Engineer: The target is cytosine deaminase from Alistipes: MSFSVPHRRIASNLFWSPAGIVRHPLVEIDSRGRVLSVVSCPDPDRLPFVEFRSGLFVPDFPVGFRAAFAALPADTPLSESLPAVITPGRGIPVLISGLDYAVLRLLPSARIEKV

The starting binder is a nanobody, numbered sequentially rather than by an antibody scheme: QVQLQESGGGLVQAGGSLRLSCAASGSTFGIYTEGWYRQAPGKEREFVAGIRWNGGTVYADSVKGRFTISRDNAKNTVYLQMNSLKPEDTAVYYCAVSRGIFYREPAFTEERMDYWGQGTQVTVSS

The predicted pose of the binder on its target:
């Protein structure tokens, strides 16, 4: 098996992991939709073939993501609520937008989309 | 912005043990990948051992079963316990860290490491 080649490179605002938040993430995703890596890249405009998508990147959100997202408490920071619903290594990559980024709280405009 | 300081190197007889330490200071928040590398005289630097973002450890085949990497988050320090040392382990040992998270192998290529220590000499006499 040769090394994994990225299918997509996505620049976003934040990347959530159980180990902490990566700011200005550049996320590489393989052809099967799995996250290969994330690095902090404050100036992704200098790189070719980068998708720019706003929000908090969550690499292993529950597969039933609309129902799981709707169940997240709006008055609780995602730093507290996401650990309760995420099983590392099990799930799908999503982007959550419409956040107060200082406190990671859902605003009324918050949305989730599959990566 | 991150300074790494290795210690614990020295001269040891074959079969002996050493414990290397790598103390991190500065802006250490958001470091997710840590590793040890070594460079013998006249050879290229090679990976020795690493700790992934999830705590999983990885070892070069030449050191498996003899070396153990560990981390003390309270002290911002990474350790390399080296047992059953051989003359072939003689090298300058470097610690390195990255702010990236790498989900698949290879996770510890040198270009992925953001900050490097200055190295500590380990000499194993026969």
């Amino acid at each position: 098996m040769s090394f994994s080649v990225p299918h997509r490179r996505i620049a976003s605002n934040l990347f959530w992991s159980p180990a902490g938040i990566v700011r200005h993430p550049l996320v590489e995703i393989d052809s099967r939709g799995r996250v290969l890596s994330v690095v902090s890249c404050p100036d992704p405009d200098r790189l070719p073939f980068v998708e720019f998508r706003s929000g908090l990147f969550v690499p292993d959100f529950p597969v039933g993501f609309r129902a799981a997202f709707a169940a997240l408490p709006a008055d609780t920071p995602l730093s507290e609520s996401l650990p309760a619903v995420i099983t590392p290594g099990r799930g799908i990559p999503v982007l959550i937008s419409g956040l107060d980024y200082a406190v990671l709280r859902l605003l009324p405009s918050a949305r989730i989309e599959k990566v | 912005q991150v300074q790494l300081q290795e210690s614990g190197g020295g001269l040891v007889q074959a079969g002996g043990s050493l414990r290397l330490s790598c103390a991190a200071s500065g802006s250490t928040f958001g470091i997710y990948t840590e590793g040890w590398y070594r460079q013998a005289p006249g050879k290229e630097r090679e990976f020795v051992a690493g700790i992934r973002w999830n705590g999983g450890t990885v070892y070069a085949d030449s050191v498996k079963g003899r070396f153990t990497i560990s981390r003390d988050n309270a002290k911002n320090t990474v350790y390399l316990q080296m047992n059953s040392l051989k003359p072939e382990d003689t090298a300058v040992y470097y610690c390195a860290v990255s702010r990236g998270i790498f989900y698949r192998e290879p996770a510890f290529t040198e270009e992925r490491m953001d900050y490097w220590g200055q190295g500590t000499q380990v000499t194993v006499s026969s």

Where does it sit?

Analyst: Its CDR3 loop runs along a target strand, with binder I101 and Y103 forming backbone hydrogen bonds to target V38 and L36. Binder Y32 in CDR1 and W53 in CDR2 meet the target stretch from P18 to V22. All structures and binding effects here are computed estimates, presumably reasonable but not measured.

Engineer: The first step makes binder substitutions Y32H, G100D, F102Y and R104G. Y32 touches target A19 through V22, G100 grazes V38 and V39, F102 meets S37 and V39, and R104 rests on L36. What happens?

Analyst: The predicted effect is strongly negative. No reliable pose emerges, and the four substitutions cannot be separated.

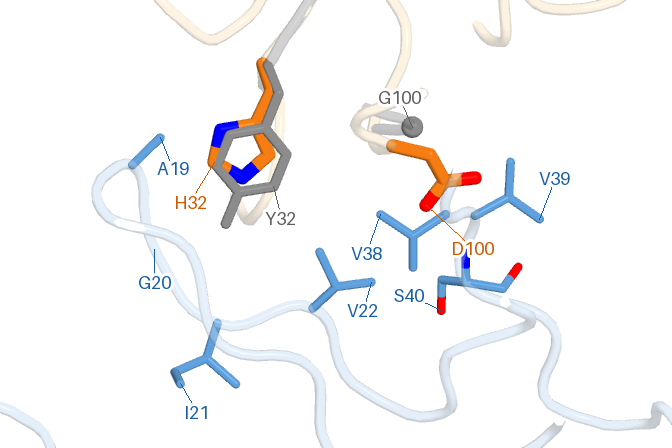
Y32H and G100D near target A19 to V22 and V38 to S40, with old side chains gray, new ones orange and target residues blue. Dashes in these pictures mark polar contacts in a single prediction; the description keeps to bonds found in a majority of the models.

Engineer: What about Y32N and F102Q, replacing the rings against target V22 and V39?

Analyst: This scores far below the start, with no settled placement. Small amides may be poor replacements for aromatic packing.

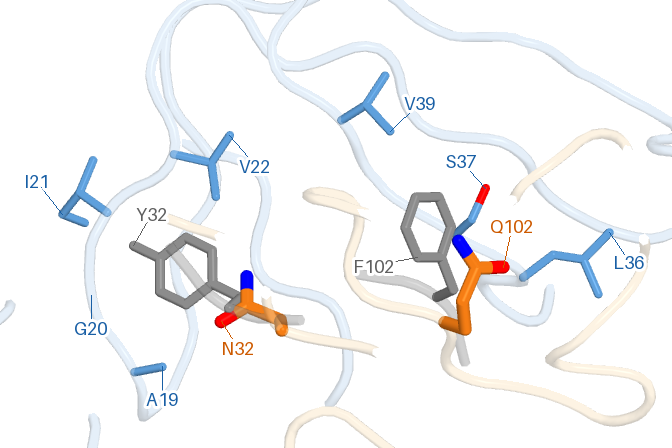
Y32N and F102Q beside target A19 to V22, S37 and V39.

Engineer: And I101L with R104H, where the old residues lie against target V38 and L36?

Analyst: Strongly negative, and the pose is uncertain. Leucine stays hydrophobic, so its different branching or the loss of arginine may matter.

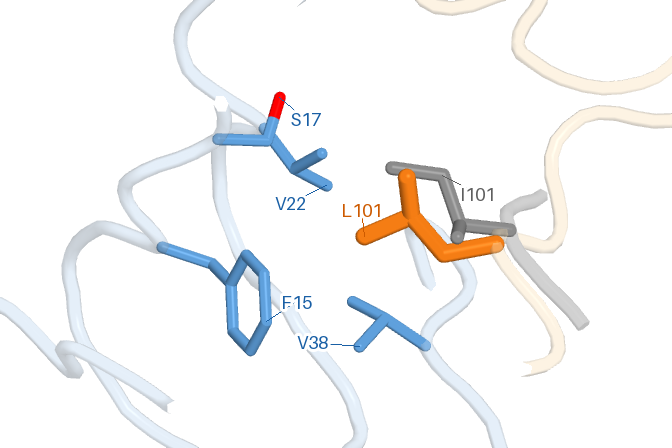
I101L with target F15, S17, V22 and V38.

Engineer: W53A trims the ring on target P18, while I101F enlarges the residue on V38. The result?

Analyst: It falls far below the start and has no dependable pose. Lost packing and crowding are both plausible causes.

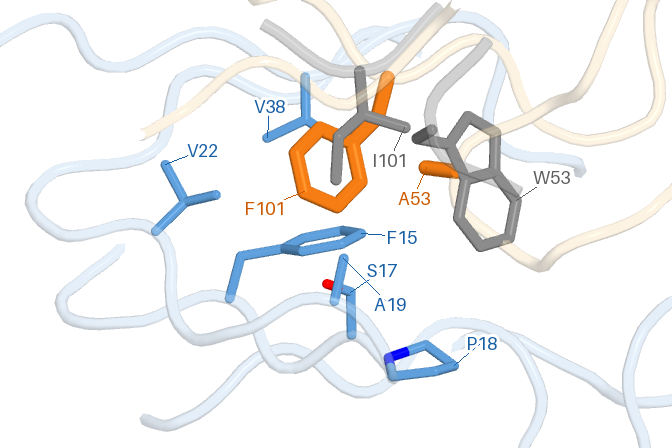
I101F and W53A around target P18, V22 and V38.

Engineer: I101V and F102L shrink two hydrophobic residues along target S37 to V39. How do they fare?

Analyst: The predicted effect is again very negative, with no clear docking. Hydrophobicity alone seems insufficient here.

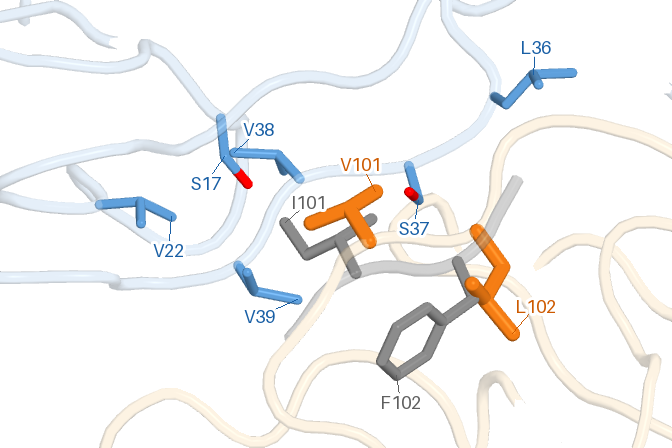
I101V and F102L along target L36 to V39.

Engineer: Next are R52L in CDR2 and R112K in CDR3. Neither arginine touches the target consistently.

Analyst: The pair scores far above the start and becomes the incumbent, the design that later steps build on. K112 forms a salt bridge with target E28 and meets S37, while L52 makes no steady contact. Binder R104 gains packing with target R34, and binder P106 with target L36; Y32 keeps only target A19. The shorter lysine may place its charge better, though neither substitution is tested alone.

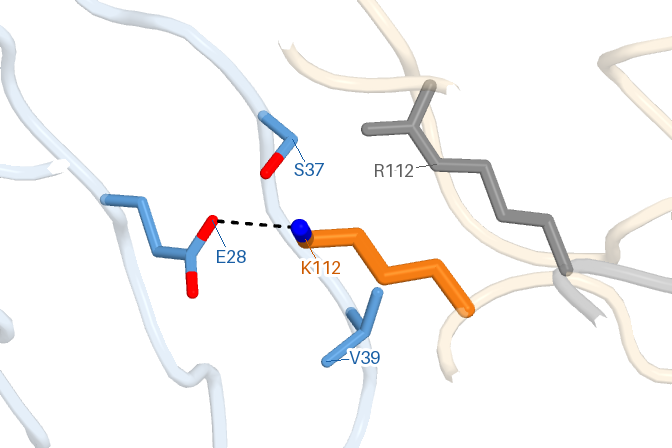
R112K with target E28, S37 and V39.

Engineer: What of Y32F and I101P, at the contacts with target A19 and V38?

Analyst: They land far below the incumbent, without a trustworthy pose. Proline lacks a backbone NH, which could disrupt the strand pairing.

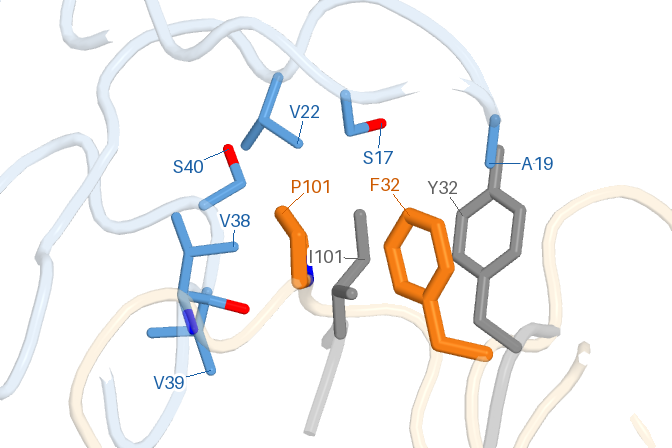
I101P and Y32F near target A19, V22 and V38.

Engineer: Now Y103L, R104D, E105P and A107S. Y103 touches target F15, V35 and L36. R104 has a salt bridge to target D30 and a backbone bond to L36. A107 also meets target L36, and E105 has no steady partner.

Analyst: The predicted effect is strongly negative, and placement is unresolved. Aspartate might repel target D30, or proline might distort the loop.

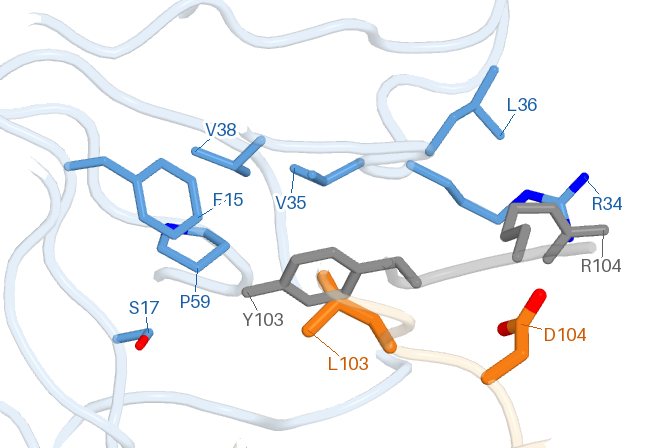
Y103L and R104D beside target F15, R34 to L36 and P59.

Engineer: How about R104K and P106I? Both old residues lean on target L36.

Analyst: That scores far lower, with no reliable pose. Positive charge is retained, so arginine's shape or proline's rigidity may be what is missing.

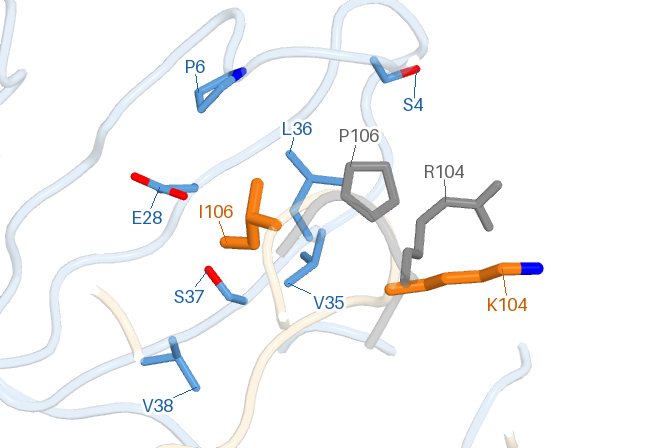
R104K and P106I near target E28 and V35 to V38.

Engineer: Then Y32N, G100D, I101G and P106D, whose original residues reach target A19, V39, V38 and L36, respectively, G100 only faintly?

Analyst: Far below the incumbent, and no position is convincing. Stripping nonpolar surface while adding acids probably suits this largely hydrophobic strand poorly.

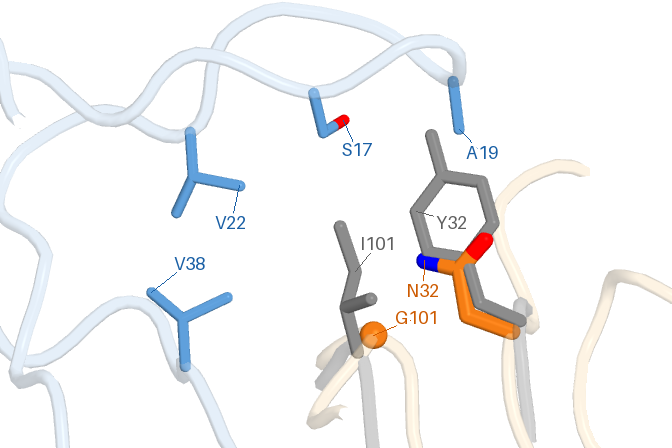
I101G and Y32N with target S17, A19, V22 and V38.

Engineer: Take T57A in CDR2, with R99T, Y103L and F108Y in CDR3. Only Y103 has steady contacts, at target F15, V35 and L36.

Analyst: The predicted effect is positive, and all four carry forward. L103 gives up target F15, keeps V35 and the L36 backbone bond, and adds S37 and P59. T99 brushes target V39, while A57 and Y108 have no steady partners. Binder W53 gains target S17 and P59, and binder N54 reaches target P88. The R104 bridge to target D30 and K112 packing with target S37 are lost.

The smaller leucine may let CDR2 settle closer, but its share is not isolated. Evidently Y103L need not cause the failure seen with its earlier companions.

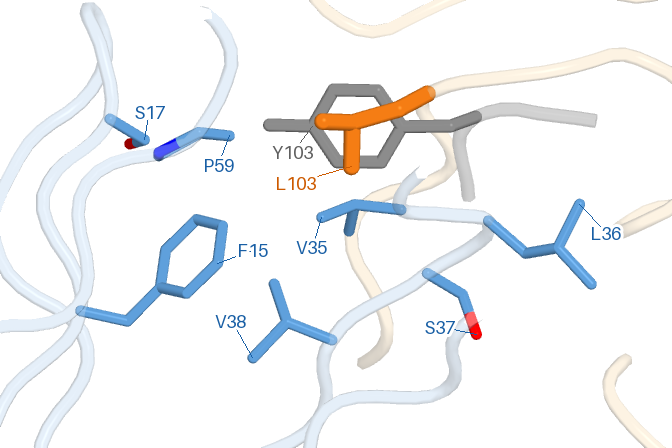
Y103L among target F15, V35 to V38 and P59.

Engineer: What follows from I101F, on target V38, with L103V, on target V35 to S37 and P59?

Analyst: A large drop, with an uncertain pose. Valine may not reach far enough, or phenylalanine may be too bulky.

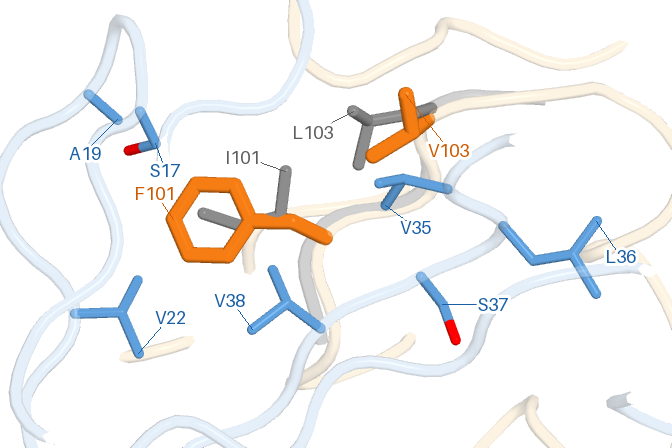
L103V and I101F by target V22 and V35 to V38.

Engineer: And G100F with R104P? G100 skims target V38 and V39, and R104 contacts target R34 and L36.

Analyst: The variant scores far below the incumbent and finds no clear placement. Proline could break the backbone pairing with target L36.

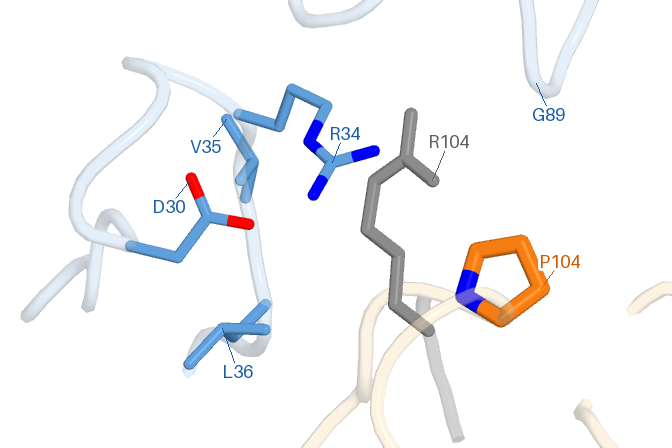
R104P near target D30, R34 and L36.

Engineer: I101R and R104Q change residues whose backbones bond to target V38 and L36. What is predicted?

Analyst: A strongly negative effect, without a dependable pose. Both replacements can still form backbone bonds, which points toward side-chain fit or charge.

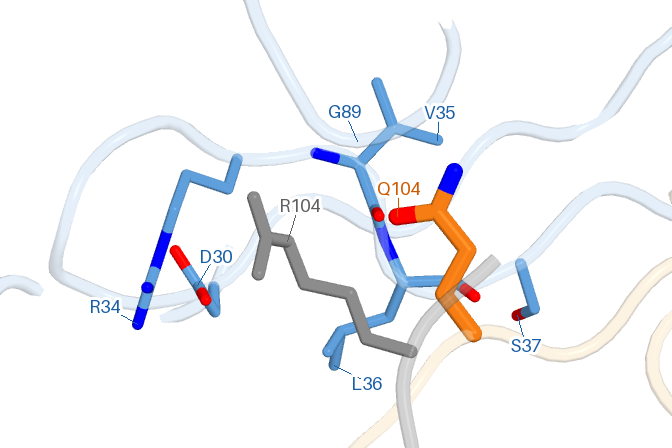
R104Q near target D30 and R34 to S37.

Engineer: Consider G100R, I101E, F102I and P106L. G100 grazes target V38 and V39, and the others rest on V38, S37 and L36, respectively.

Analyst: This scores below the incumbent, though a pose survives. R100 forms a salt bridge with target E28 and touches V39. E101 keeps its hold on target V38 and hydrogen-bonds to S17. However, I102 and L106 make only glancing contact, and R104 loses target R34 and its L36 backbone bond. Those losses may outweigh the new polar contacts.

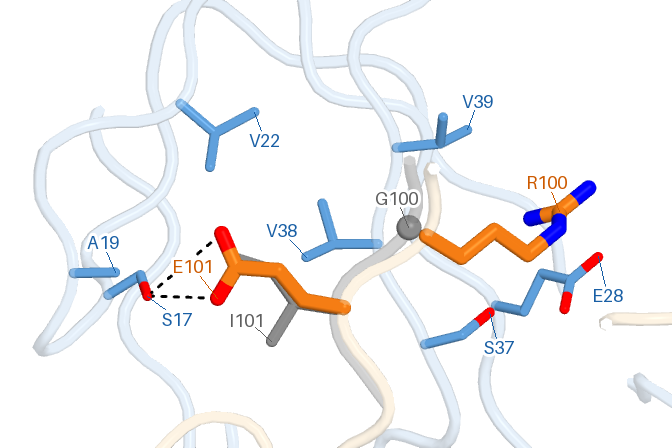
I101E and G100R with target S17, E28, V38 and V39.

Engineer: What about F102M and A107W, at the contacts with target S37 and L36?

Analyst: The predicted effect is very negative, leaving the docking unresolved. Tryptophan may crowd the strand, or flexible methionine may pack less well than the ring.

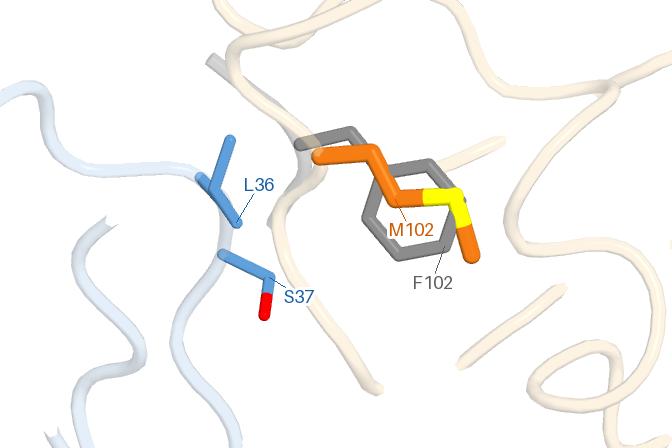
F102M beside target L36 and S37.

Engineer: Y32K in CDR1 and G56N in CDR2 replace residues that currently lack steady target contacts. Any effect?

Analyst: A positive one is predicted, so both join the incumbent. Neither new residue touches the target consistently, although binder W53 gains target D60. The contacts do not clearly explain the improvement.

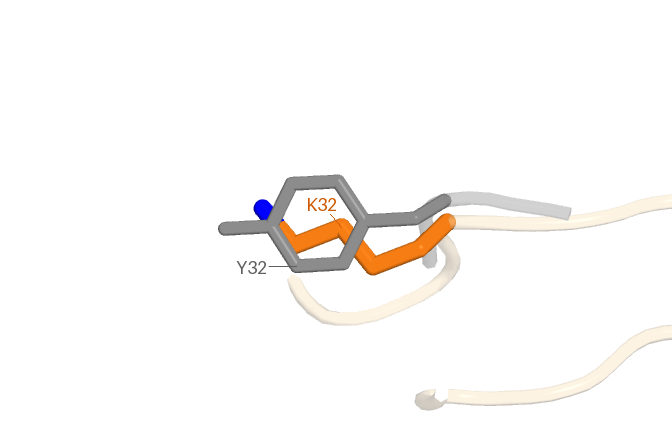
Y32K, with no target residue close enough to draw.

Engineer: And L103I, R104E, P106F and A107G? L103 and R104 bond to the backbone of target L36, which P106 and A107 now only brush.

Analyst: They score far below the incumbent, with no reliable pose. Altered branching, charge reversal or a looser loop could each contribute.

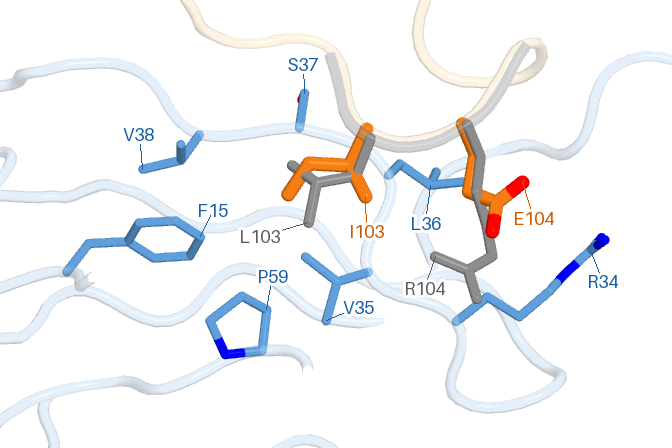
L103I and R104E near target R34 to V38 and P59.

Engineer: Which design comes out best overall?

Analyst: The one carrying Y32K, R52L, G56N, T57A, R99T, Y103L, F108Y and R112K. It scores far above the start and has a confidently predicted interface: QVQLQESGGGLVQAGGSLRLSCAASGSTFGIKTEGWYRQAPGKEREFVAGILWNGNAVYADSVKGRFTISRDNAKNTVYLQMNSLKPEDTAVYYCAVSTGIFLREPAYTEEKMDYWGQGTQVTVSS

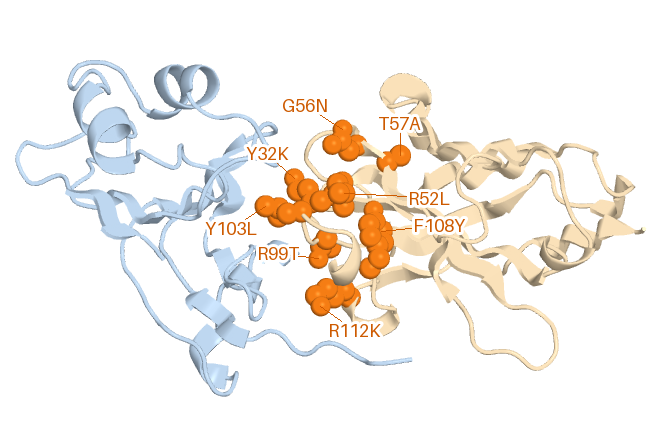
The final complex, with the target pale blue, the binder pale orange and side chains differing from the start as orange spheres.

Engineer: So what does this target want from a binder?

Analyst: The predictions favor a CDR3 that pairs with the target strand, through the backbone of binder I101 at target V38 and those of L103 and R104 at target L36. The preferred binder side chains are a branched hydrophobe, isoleucine, at 101, an aromatic phenylalanine at 102, leucine at 103 and arginine at 104, despite the like charge of target R34. Around that core, they favor the broad ring of W53 against target S17, P18, P59, D60 and P88, with N54 also on target P88, and a positive K112 opposite target E28.

They argue against prolines in the paired segment and against trading its fit for extra polar contacts. Every step altering binder 101, 102 or 104 scores lower, even with conservative substitutions, though none changes a single position alone. Apart from Y103L, the retained substitutions all lie at positions that lack steady target contact when changed.